# A minibinder against a Nitrosopumilus DUF86 protein

The binder covers a long, mostly helical face of the DUF86 domain-containing protein from Nitrosopumilus, together with a short strand at one end. This surface mixes hydrophobic side chains with polar and charged ones. The 93-residue minibinder lays two helices along it and pairs a strand of its own with the target's.

Target sequence: MAAHDKLDTNYLAITELTSEINSIVRRSFDGGNKKLSSSDVEHILRITSDVASKIRPQLKELTVKP

Starting binder: MSEEEEIELELSEEQVKILKEIAKESNERRNKIYDKSEEIKEEYKESPDPEKSSRKVKKILEKSQKLFERNYEKGKKLRKEFLKEEKELEEEQ

Co-folded model of the target and the binder:
């Protein structure tokens, strides 16, 4: 498996999670109120953490080769 | 009776800035990974070099990981400001 295939996997994961962030931002601003809920804040934290955790094992594979 | 009510708070200028930064950086990283992936694939097709390709992929993923770790820290700052504002409103009651 070529190393650049890992980028495709990461692109898909990042795209999915970025779409969730964009949805939160759109609701917060497009409503004209500039408001954010506690659930949205926790969702942003989960999204940013989830993306980082999906990258970590692939970096490990690229760094440690038997 | 009612579901646990989620408190909605008006965003301060600082919170607006933080939220926009997180979204902007995430969108830019997504686009950069796409562009770099296509560049690396074309380079590999023209001149296969597995070790060179692996180095480039590793560098891209390291930058992406650092960016999302930084965005997580920005998210913690956003939460801290949100909780502070929520507490201030409760104390006005």
């Amino acid at each position: 498996m070529a190393a650049h295939d890992k980028l495709d996997t990461n692109y898909l994961a990042i795209t999915e999670l970025t779409s969730e962030i964009n949805s939160i931002v759109r609701r917060s601003f497009d409503g004209g109120n500039k408001k954010l809920s506690s659930s949205d804040v926790e969702h942003i934290l989960r999204i940013t953490s989830d993306v980082a955790s999906k990258i970590r094992p692939q970096l490990k594979e690229l760094t440690v080769k038997p | 009776m009612s579901e646990e009510e989620e408190i909605e708070l008006e965003l301060s200028e600082e919170q607006v800035k933080i939220l926009k930064e997180i979204a902007k950086e995430s969108n830019e990283r997504r686009n950069k990974i796409y562009d770099k992936s296509e560049e690396i694939k074309e380079e590999y097709k023209e001149s296969p070099d597995p070790e060179k390709s692996s180095r480039k992929v590793k560098k891209i993923l390291e930058k992406s990981q650092k960016l999302f770790e930084r965005n997580y820290e920005k998210g913690k700052k956003l939460r801290k400001e949100f909780l502070k504002e929520e507490k201030e409103l409760e104390e006005e009651q």

All structures and binding effects here are computational predictions, not experimental measurements. Each variant is made from, and compared with, the working design, meaning the best binder so far.

## 1. Leu19 to Gln

With Leu19 to Gln, the binder is predicted to grip the target far worse. Leu19, in the first helix, rests against the target's hydrophobic Val25, Phe29 and Ile44. Glutamine trades these for target Leu36, and distant hydrogen bonds to target Asp8 and Thr63 disappear. A polar amide probably suits this greasy patch poorly, and leucine stays.

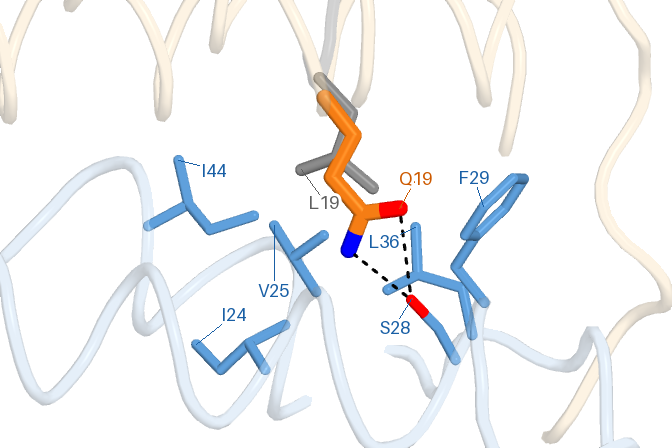
Leu19 to Gln, with the old side chain gray, the new one orange, and target residues including Val25, Phe29, Leu36 and Ile44 blue. These views use one predicted model apiece and draw its polar contacts as dashes; only those that persist from model to model count as bonds in the text.

## 2. Gln65 to Leu

Gln65 to Leu likely makes a better binder than the working design. In the second helix, glutamine touches target Ile55 and Leu59. Leucine keeps Leu59 and exchanges Ile55 for Ala52 and Arg56, while binder Glu69 gains a salt bridge to that arginine. A nonpolar side chain plausibly fits better among these largely aliphatic neighbours. The replacement is carried forward.

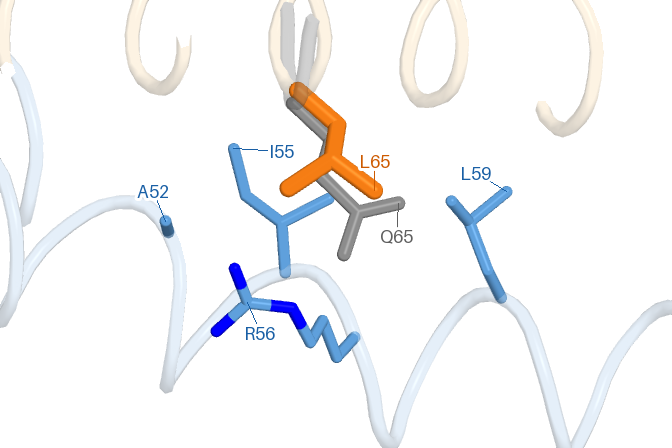
Gln65 to Leu beside target Ala52, Ile55, Arg56 and Leu59.

## 3. Ile7 to Val

If the binder acquires Ile7 to Val, the complex is expected to be as stable as before. This loop residue goes from marginal contact to a backbone hydrogen bond with target Ser38. The starting design makes that bond with isoleucine, so it does not require valine. Ile7 remains.

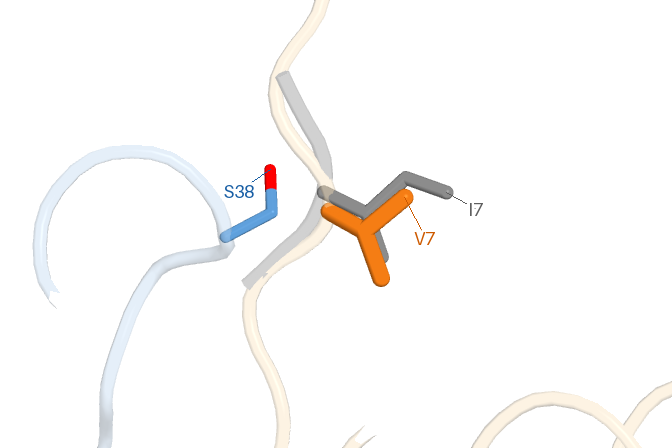
Ile7 to Val next to target Ser38.

## 4. Phe68 to Tyr

Phe68 to Tyr makes no clear difference to predicted complex formation. Either ring reaches from the second helix to target Ile14 and Val51. The shared ring seems to do the work, with little to gain from a hydroxyl, and phenylalanine is kept.

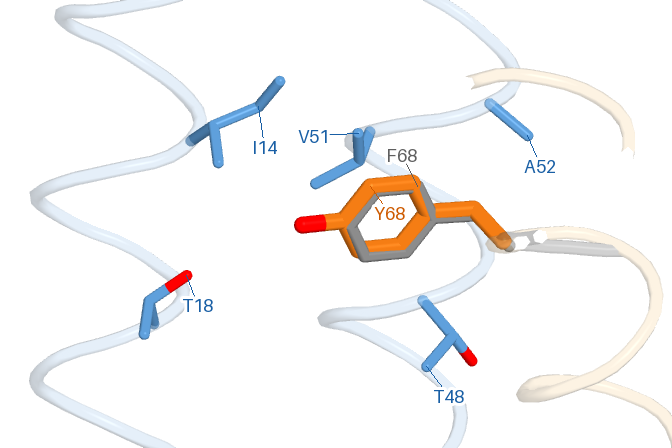
Phe68 to Tyr among target Ile14, Thr18, Thr48, Val51 and Ala52.

## 5. Tyr34 to Phe

Computed affinity is maintained after Tyr34 to Phe. This first-helix side chain lies against target Tyr11 with or without its hydroxyl, which therefore appears dispensable. The working design is unchanged.

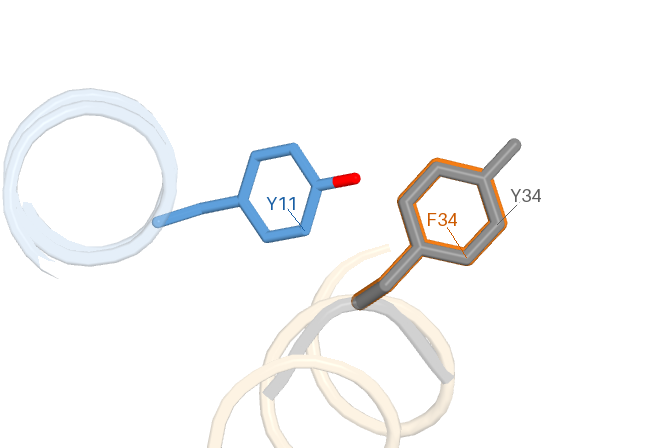
Tyr34 to Phe alongside target Tyr11.

## 6. Arg30 to Phe

With Arg30 to Phe, the modelled grip is about the same. Both side chains extend from the first helix over target Tyr11, Ile14 and Thr15, although neighbouring contacts shuffle. This suggests that arginine serves here more as a packing surface than as a charge. Arg30 stays.

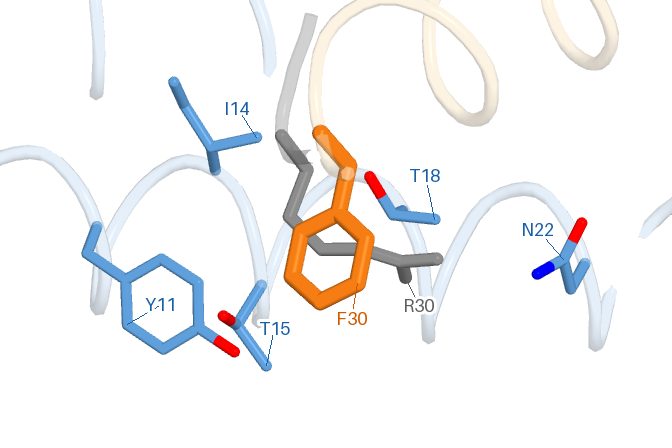
Arg30 to Phe facing target Tyr11, Ile14, Thr15, Thr18 and Asn22.

## 7. Lys58 to Thr

Lys58 to Thr gives a binder predicted to be on par with the working design. Lysine, in the second helix, leans on target Leu62, which the shorter threonine hardly reaches. That contact appears to be worth little. The variant is set aside.

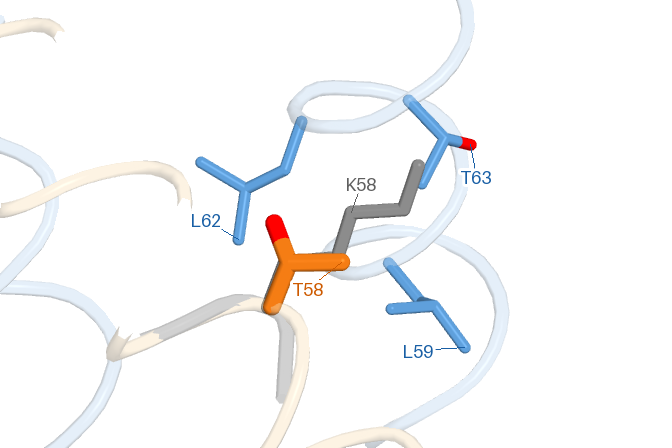
Lys58 to Thr near target Leu59, Leu62 and Thr63.

## 8. Ile33 to Phe

Once the binder acquires Ile33 to Phe, the complex is predicted to be far more stable. In the working design, this first-helix isoleucine packs only against target Tyr11, whereas phenylalanine spans Leu7, Asn10, Tyr11 and Ile14. The larger ring probably fills space that isoleucine leaves open, burying more nonpolar surface.

Elsewhere, binder Ser26 gains hydrogen bonding to target Thr18, while some packing against target His4 and Leu62 is lost. This variant becomes the working design.

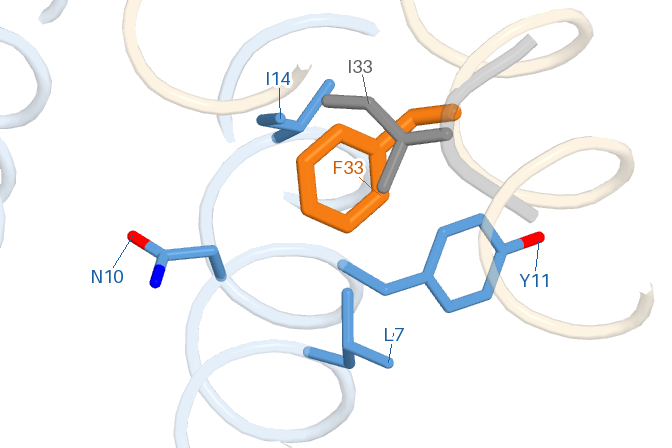
Ile33 to Phe with target Leu7, Asn10, Tyr11 and Ile14.

## 9. Pro50 to Val

Pro50 to Val has no appreciable consequence for modelled complex formation. Near the start of the second helix, proline only grazes target Met1, while valine settles against it. A chain end is often mobile, which may explain why the contact adds little. Proline is retained.

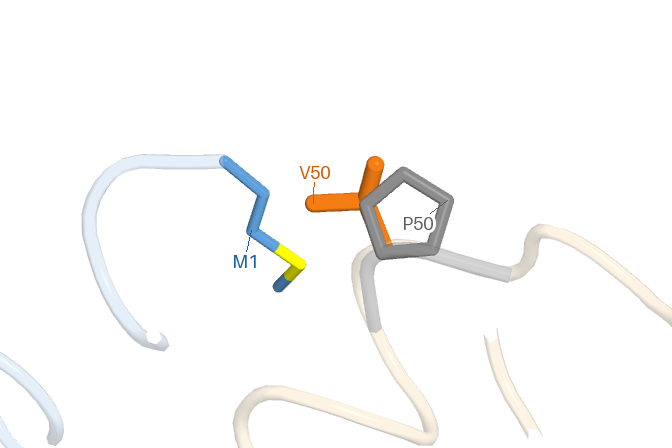
Pro50 to Val beside target Met1.

## 10. Glu10 to Lys

Predicted affinity holds steady after Glu10 to Lys. In the binder's strand, neither residue makes much contact with target Lys34 or Lys35. Reversing a charge near lysines could be costly, but these side chains seem too loosely engaged for it to matter. Glu10 stays.

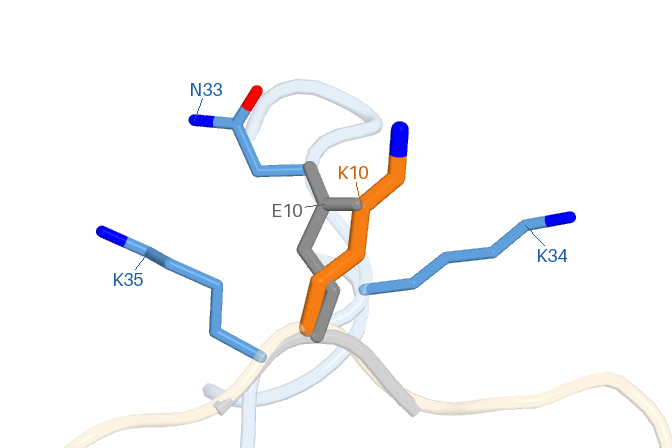
Glu10 to Lys near target Asn33, Lys34 and Lys35.

## 11. Glu10 to Trp

With Glu10 to Trp, the binder is expected to hold the target about as well. Tryptophan lies against target Lys34 and Lys35, which glutamate only brushes. Covering flexible, presumably exposed lysines may offer little reward, and the replacement is not adopted.

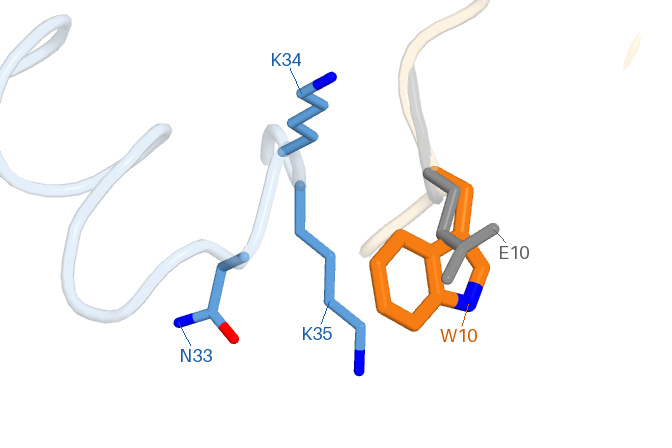
Glu10 to Trp near target Asn33, Lys34 and Lys35.

## 12. Leu11 to Met

Leu11 to Met is predicted to yield a better binder than the working design. This loop residue, just after the binder's strand, keeps its backbone hydrogen bond to target Lys34 and its packing against Lys34, Lys35 and Leu36. Methionine also reaches target Phe29. Its longer, flexible, sulfur-containing chain plausibly suits that aromatic ring. Met11 joins the working design.

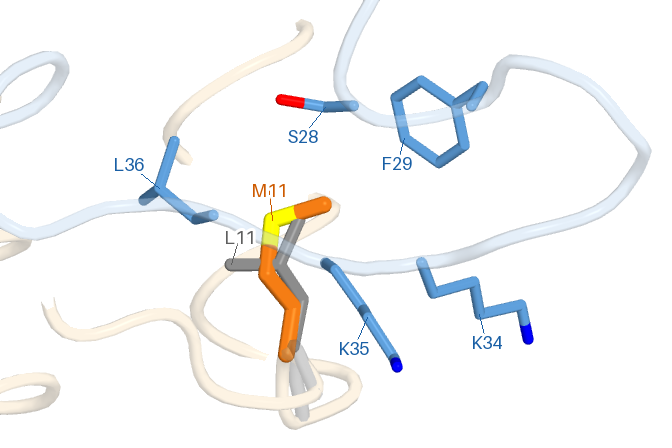
Leu11 to Met among target Ser28, Phe29, Lys34, Lys35 and Leu36.

## 13. Asn27 to Arg

Given Asn27 to Arg, the modelled complex is as stable as before. Both first-helix residues touch target Thr18 and hydrogen-bond to Asn22. Arginine adds packing against Asn22, perhaps offset by the cost of ordering a long side chain. Asparagine remains.

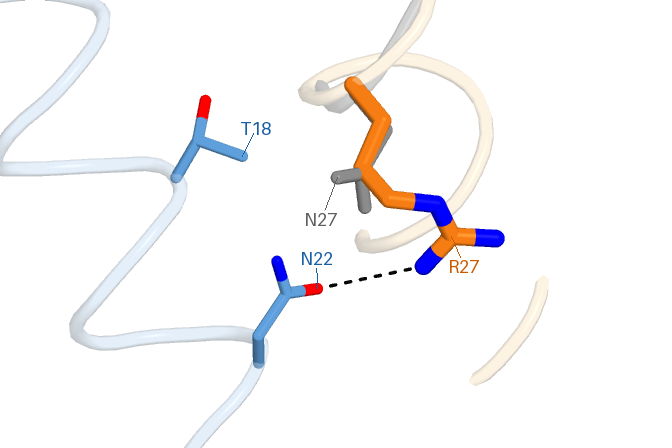
Asn27 to Arg opposite target Thr18 and Asn22.

## 14. Tyr44 to Ile

Tyr44 to Ile brings neither a clear gain nor a clear loss in computed binding. Late in the first helix, tyrosine contacts target Met1 and His4. Isoleucine keeps only His4, and binder Ser53 loses its hydrogen bond to that histidine. The target's amino terminus again seems to contribute little. Tyr44 is kept.

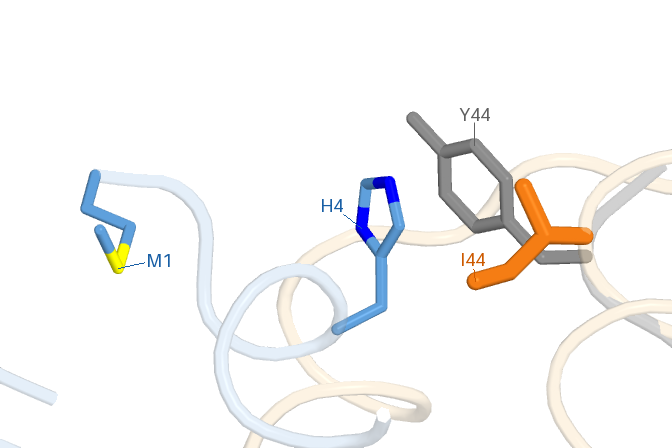
Tyr44 to Ile with target Met1 and His4.

## 15. Leu78 to Ile

Expected affinity is maintained following Leu78 to Ile. Leucine, in the second helix, sits against target Leu36, whereas isoleucine scarcely meets Leu36 or Val41. The contacts do not explain why this lost packing is tolerated. Leucine stays.

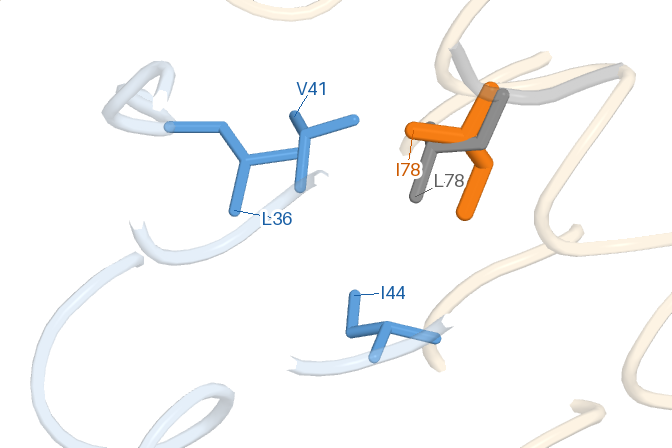
Leu78 to Ile near target Leu36, Val41 and Ile44.

## 16. Arg30 to Met

With Arg30 to Met, the predicted grip is about the same. Methionine covers target Tyr11, Ile14, Thr15 and Thr18, just as arginine does. Together with the phenylalanine variant, this suggests that several large side chains can serve here, charged or not. The working design keeps arginine.

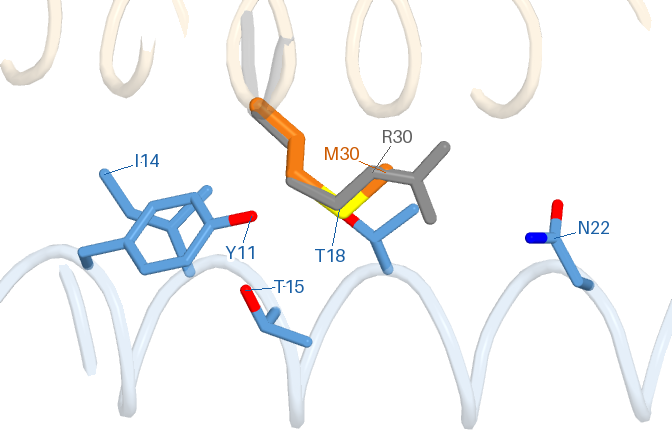
Arg30 to Met facing target Tyr11, Ile14, Thr15, Thr18 and Asn22.

## The resulting design

The best design overall combines Gln65 to Leu, Ile33 to Phe and Leu11 to Met, and is predicted to bind far better than the starting binder, with a confidently modelled interface.

Final binder: MSEEEEIELEMSEEQVKILKEIAKESNERRNKFYDKSEEIKEEYKESPDPEKSSRKVKKILEKSLKLFERNYEKGKKLRKEFLKEEKELEEEQ

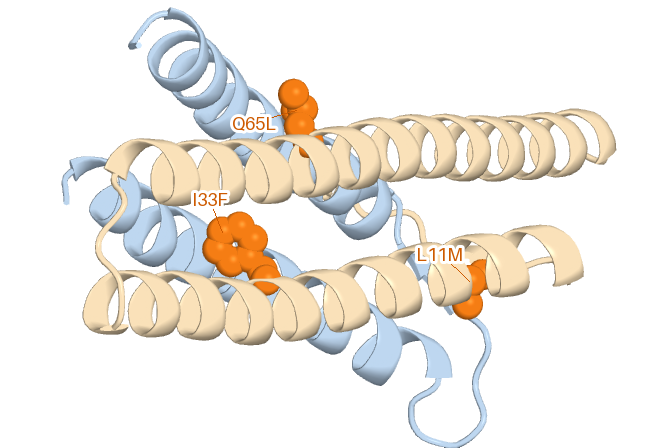
The whole final complex, with the target pale blue, the binder pale orange, and the replaced side chains Met11, Phe33 and Leu65 as orange spheres.

## What this target wants from a binder

The predictions favor well-fitted nonpolar side chains at three sites. Binder position 33 does best with an aromatic ring against target Leu7, Tyr11 and Ile14. Position 65 prefers leucine to glutamine beside target Ala52 and Leu59. Around target Val25 and Phe29, the favored pair is leucine at binder position 19 and the long reach of methionine at 11.

Backbone pairing with the target's strand and salt bridges to target Asp8, Glu42 and Arg56 accompany this packing, though no variant isolates their value. Binder positions 34 and 68 accept either phenylalanine or tyrosine, position 30 accepts varied large residues, and position 27 accepts either hydrogen-bonding residue tried.

The predictions argue most strongly against a polar residue such as glutamine at binder position 19. They also show little return from extra contact with target Met1, or from added bulk over target Lys34 and Lys35.